Side-chain requirements of a minibinder against a Lachnospiraceae 5'-nucleotidase

The site on this Lachnospiraceae 5'-nucleotidase posed a problem of mixed chemistry. Its helices placed aliphatic and aromatic side chains among charges of both signs, while the adjoining loops set a phenylalanine among polar groups. A binder had to cover the nonpolar surface without taking water from polar atoms and leaving them unpaired.

The target sequence was: MKQKHILFDLDGTIVRSDPGITRGVQKSLEQFGIYEEPENLKKFVGPPLVESYTKLYGLSLLQYEKALEIFHEYYRSTGIFECELYEGIEEMLKVLSVEYRLYIATSKPEKEARRVIEHFGLDKYFTFIGGSDGDFNTKRSTKAAVIEYVLKSNNIEDKTAAIMVGDKVHDIVGANTVGLKSIGILYGYGSMEEFDKANYIVRTVDDLREMFIC

The starting design, a helical minibinder of 73 residues, was: MTRKEAVKIVKEIASEAERLENIDFKGISLKELIKKVRKTIKKLSKFGYDMEHQDYKDFLEYILERLEAIERQ

All structures and effects described here came from computation, and none was measured experimentally. Each variant was made from, and compared with, the best design at that point, called the parent. Mutations were always in the binder, and target residues are identified as such.

(1) Tyrosine in place of Asp50, isoleucine in place of His53 and lysine in place of Phe59 were predicted to be strongly deleterious, and the parent was kept. In the parent, loop residue Asp50 only grazed the target, while on helix 3 His53 lay against target Phe136 and Phe59 sat among target Val50, Leu61, Tyr64 and Glu65. The variant could not be placed reliably, so its contacts were unknown. A charge in the largely nonpolar site of Phe59 was a plausible cause, although the three mutations were not separated.

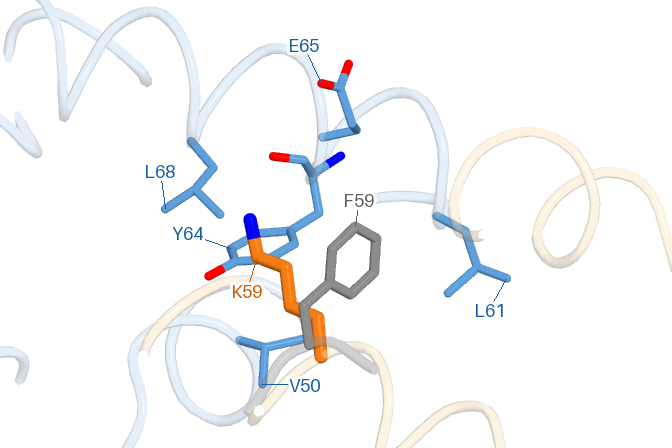
Lysine (orange) in place of Phe59 (gray), overlaid on the parent's pose, with target Val50, Leu61, Tyr64, Glu65 and Leu68 in blue. Dashes in these pictures mark polar contacts in a single prediction; the description keeps to bonds found in a majority of the models.

(2) With valine in place of His53, glutamine in place of Asp58 and phenylalanine in place of Tyr62, the predicted effect was positive, and this variant became the parent. All three helix 3 positions kept their target partners: Phe136 for position 53, Pro48 for 58, and Val50, Thr54 and Leu61 for 62. Elsewhere, binder Arg3 reached target Phe136, and binder Met51 replaced Asp55 and Tyr56 in packing against target His72. Each mutation reduced polarity or charge beside mostly nonpolar surface, which may have made burial cheaper, but none could be credited alone.

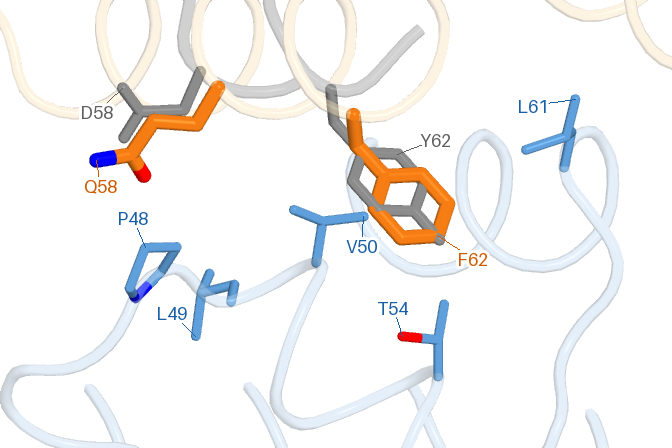
Phenylalanine in place of Tyr62 and glutamine in place of Asp58, with target Pro48, Val50, Thr54 and Leu61.

(3) A variant with leucine in place of Met1 and histidine in place of Lys11 was inferior by the score and was set aside. Position 1 made only marginal contact in either form. On helix 1, Lys11 had rested against target Glu65 and formed a salt bridge with target Glu69. Histidine stayed against the former and hydrogen-bonded to it, but lost the bridge. A shorter, mostly neutral side chain probably served this acidic pair less well.

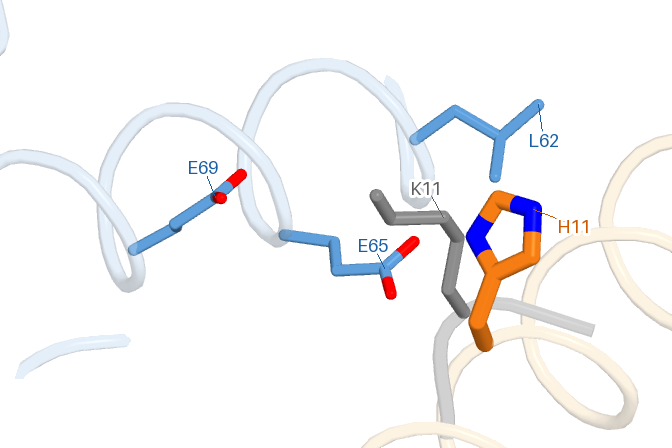
Histidine in place of Lys11, with target Leu62, Glu65 and Glu69.

(4) Leucine in place of Ala6, histidine in place of Glu18 and lysine in place of Phe47 had a negative predicted effect, leaving the parent unchanged. Leu6, like alanine, touched target Phe136. On helix 1, Glu18 had hydrogen-bonded to target Ser60 and the backbone of target Leu61 and Leu62, as suits a carboxylate at the start of a helix; histidine kept only the packing against Leu62. On helix 2, Lys47 traded packing against target Phe136 and Asn137 for hydrogen bonds to that loop. Loss of the Glu18 network was a likely, though unisolated, cause.

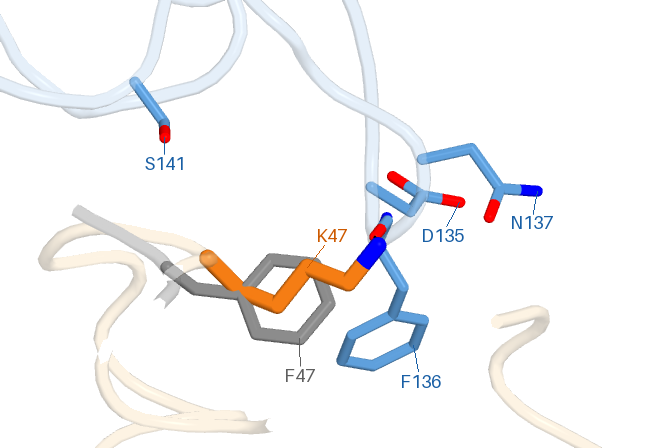
Lysine in place of Phe47, with target Asp135, Phe136, Asn137 and Ser141.

(5) Aspartate in place of Glu32 and glutamine in place of Tyr49 were predicted to be beneficial, and both were carried forward. Position 32, on helix 2, had no persistent target contact. In the binder's loop, Tyr49 had leaned on target Ser107 and His170. Gln49 lay against target Thr142 and His170, hydrogen-bonded to the backbone of target Lys143, and paired its own backbone with that of target Ser141. Among other gains, binder Arg3 formed a salt bridge with target Asp135. The contacts suggested that a flexible amide suited this polar region, though it was not tested alone.

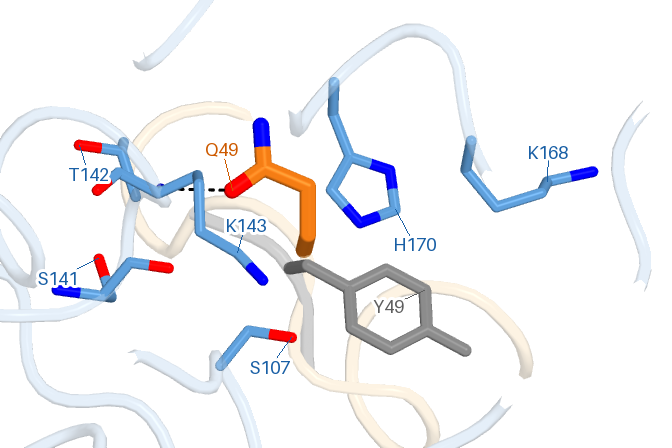
Glutamine in place of Tyr49, with target Ser107, Ser141, Thr142, Lys143 and His170.

(6) For tryptophan in place of Tyr56 and lysine in place of Phe62, the predicted effect was strongly negative, and neither was kept. In the parent's helix 3, Tyr56 had met target Leu68, and Phe62 had covered target Val50, Thr54 and Leu61. No dependable binding arrangement emerged for the variant. The larger indole may have crowded the interface, or the lysine charge may have been too costly to bury.

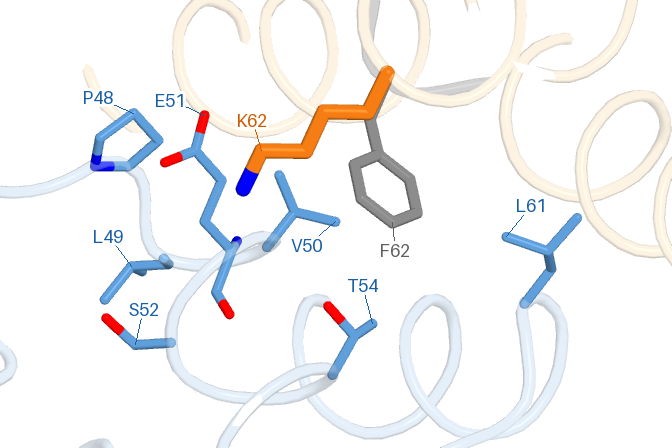
Lysine in place of Phe62, overlaid on the parent's pose, with target Val50, Thr54, Leu61 and their neighbours.

(7) Isoleucine in place of Thr2 was inferior by the score, so the parent stood. Both residues, near the binder's amino terminus, merely brushed target Phe136, and their own contacts did not explain the result. The adjacent binder Arg3, however, lost its salt bridge with target Asp135. Threonine often caps the start of a helix, so an indirect effect on Arg3 was possible.

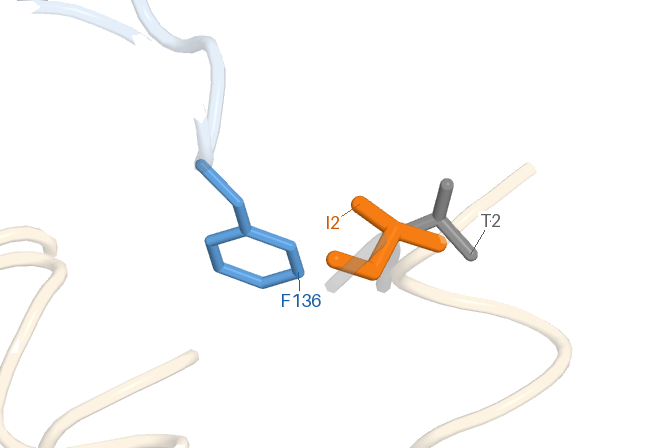
Isoleucine in place of Thr2, with target Phe136.

(8) Glutamine in place of Met1 and isoleucine in place of Lys11 were predicted to be highly deleterious and were discarded. Position 1 lost an already faint contact with target Phe136. Ile11 still touched target Glu65 but could not pair with target Glu69, and binder Arg3 and Glu18 lost packing against target Arg76 and Leu61, respectively. As in variant 3, the result pointed to a need for positive charge at position 11, although Met1 had changed both times.

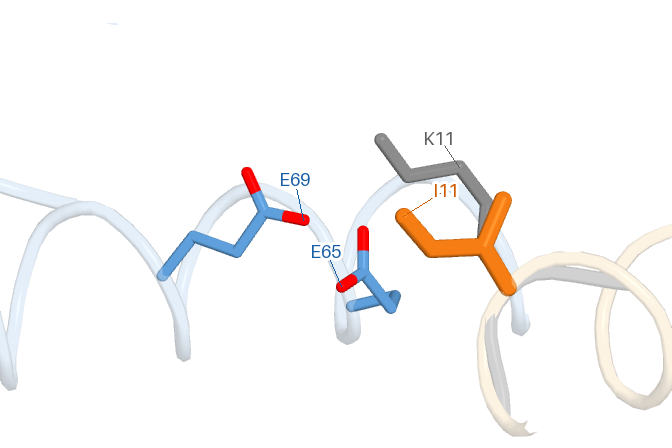
Isoleucine in place of Lys11, with target Glu65 and Glu69.

(9) Leucine in place of Lys46 was predicted to be essentially neutral, and the parent was retained. On helix 2, lysine had only skimmed target Thr138 and Ser141, and leucine skimmed Thr138 alone. The position seemed too peripheral for the exchange of charge for hydrocarbon to matter.

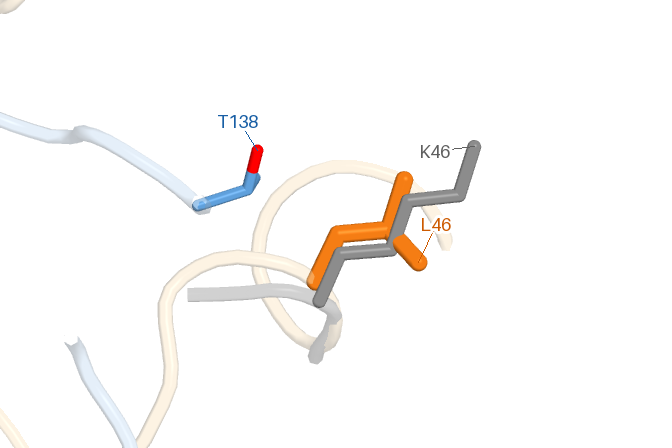
Leucine in place of Lys46, with target Thr138.

(10) Alanine in place of Phe47 was superior by the score and defined the new parent. At the end of helix 2, Phe47 had packed against target Phe136, Asn137 and Thr138, with a backbone hydrogen bond to target Ser141. Alanine kept only the Phe136 contact, but binder Asp50 now rested on target Pro109, and binder Arg3 gained packing against target Asp135. Removing the ring may have let neighbouring segments settle against the target, outweighing the contacts given up.

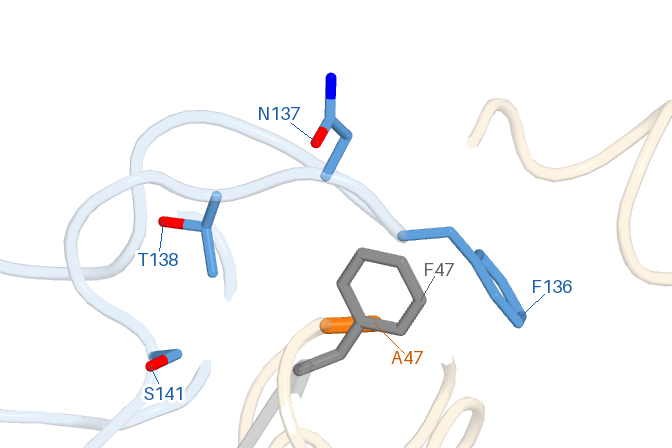
Alanine in place of Phe47, with target Phe136, Asn137, Thr138 and Ser141.

(11) Glutamate in place of Arg3 and threonine in place of Glu52 had a strongly negative predicted effect and were not adopted. On helix 1, Arg3 had paired with target Asp135 while lying near the like charge of target Arg76. Glu3 reversed this, pairing with the arginine and approaching the aspartate. On helix 3, Thr52 preserved packing against target His72 and Phe136 but lost the salt bridge from Glu52 to target Arg76. The new ion pair apparently did not compensate for leaving target Asp135 beside a like charge and disturbing packing elsewhere.

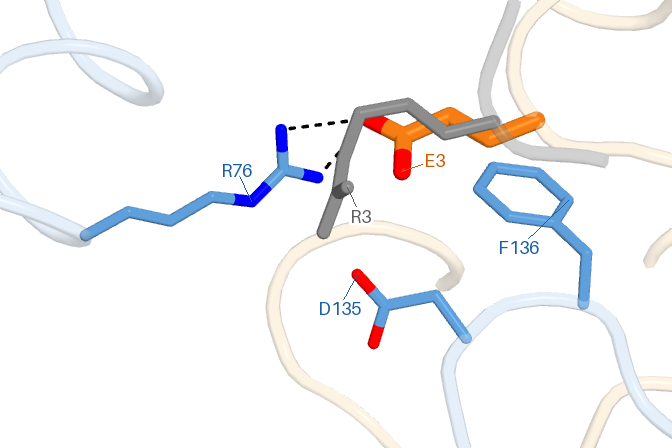
Glutamate in place of Arg3, with target Arg76, Asp135 and Phe136.

(12) The variant with threonine in place of Val7, arginine in place of Ala47 and tyrosine in place of Phe62 was far inferior by the score, and the parent remained. On helix 1, Thr7 touched target Glu69 as valine had. Arg47 left target Phe136 and hydrogen-bonded to target Asn137 and Ser141, while Tyr62 kept the ring's packing and added a hydrogen bond to target Thr54. The added bonds perhaps failed to repay the desolvation of more polar side chains, but no single mutation could be blamed.

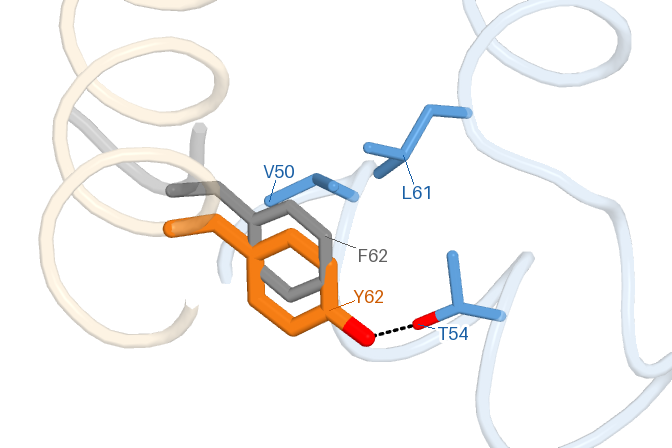
Tyrosine in place of Phe62, with target Val50, Thr54 and Leu61.

(13) Alanine in place of Val10 and leucine in place of Gln49 were predicted to be markedly deleterious and were dropped. Position 10, on helix 1, scarcely reached target Glu65 in either form. Leu49 made a main-chain hydrogen bond with target Ser141, but lost the bond to the backbone of target Lys143 and the packing against target Thr142 and His170. This supported a role for the amide, although Ala10 might also have loosened the binder's own packing.

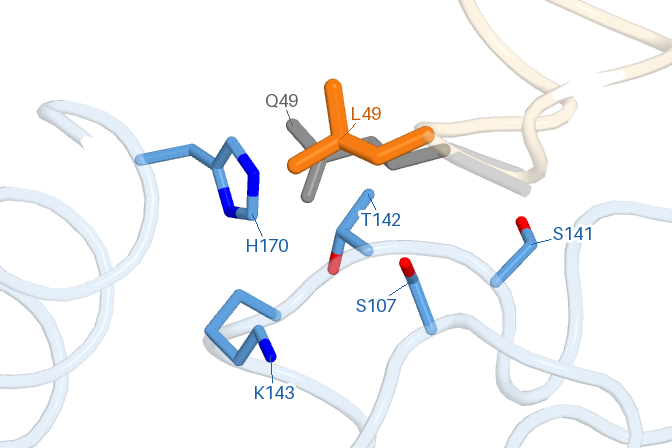
Leucine in place of Gln49, with target Ser141, Thr142, Lys143 and His170.

(14) With tyrosine in place of Arg3, glutamine in place of Glu52 and valine in place of Phe62, the predicted effect was negative, and the parent was kept. Tyr3 retained only target Phe136, and Gln52 lay against target His72 and Arg76, so both positions lost their salt bridges. Val62 reached target Val50 but no longer Thr54 or Leu61. Lost charge pairing and reduced nonpolar coverage could each have contributed.

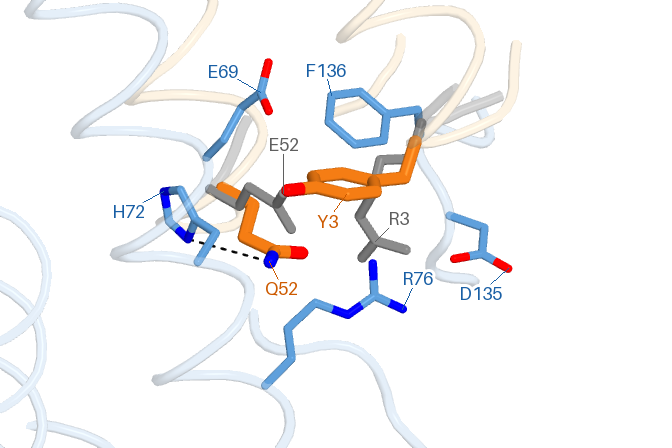
Tyrosine in place of Arg3 and glutamine in place of Glu52, with target His72, Arg76, Asp135 and Phe136.

(15) Glutamate in place of Asp50 and isoleucine in place of Phe59 were far inferior by the score and were not retained. Asp50 had rested on target Pro109, and Phe59 among target Val50, Leu61, Tyr64 and Glu65, but the variant yielded no trustworthy complex for comparison. Branched isoleucine may have been unable to fill the space of a flat ring. However, variant 1 had also altered both positions, so a requirement for Asp50 could not be excluded.

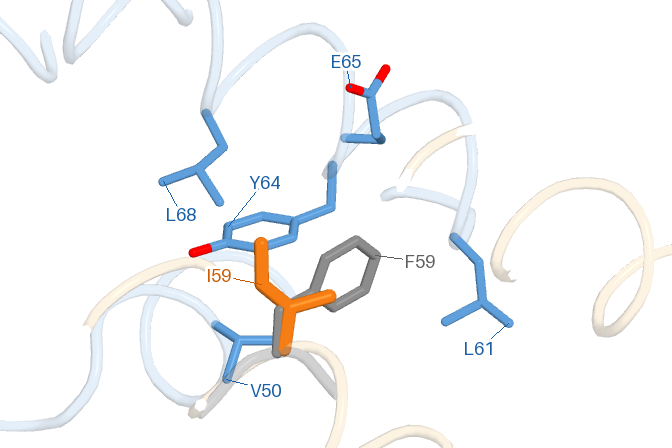
Isoleucine in place of Phe59, overlaid on the parent's pose, with target Val50, Leu61, Tyr64, Glu65 and Leu68.

The best design overall was variant 10, which carried Asp32, Ala47, Gln49, Val53, Gln58 and Phe62. It was far superior to the starting design by the score, and its interface was predicted with confidence.

Its sequence was: MTRKEAVKIVKEIASEAERLENIDFKGISLKDLIKKVRKTIKKLSKAGQDMEVQDYKQFLEFILERLEAIERQ

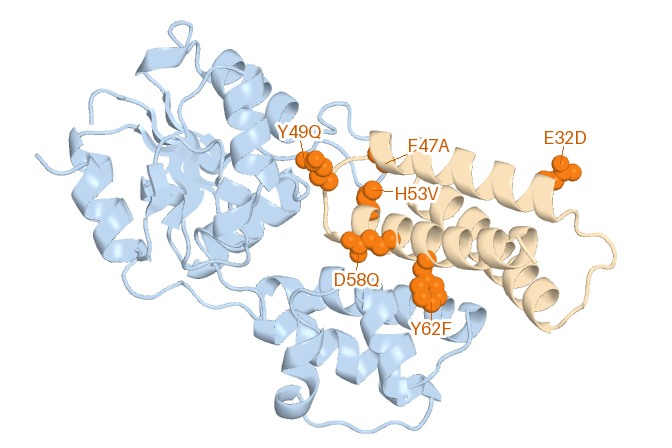
The final complex, with the target in pale blue, the binder in pale orange and side chains differing from the start as orange spheres.

Taken together, the predictions favored phenylalanines at binder positions 59 and 62, over the nonpolar patch around target Val50 and Leu61. Beside target Phe136 they favored compact nonpolar residues, namely Ala47, the only beneficial mutation tested alone, and less certainly Val53. The preferred polar residues had specific partners: binder Arg3 with target Asp135, binder Lys11 with target Glu69, binder Glu52 with target Arg76, and binder Glu18 and Gln49 with the target backbone. Most of these preferences were inferred from combined mutations. Within that limit, the predictions argued against charged or smaller side chains at 59 and 62, bulk at 47, and the removal of paired charges or backbone-binding groups, and they did not consistently reward added hydrogen bonds.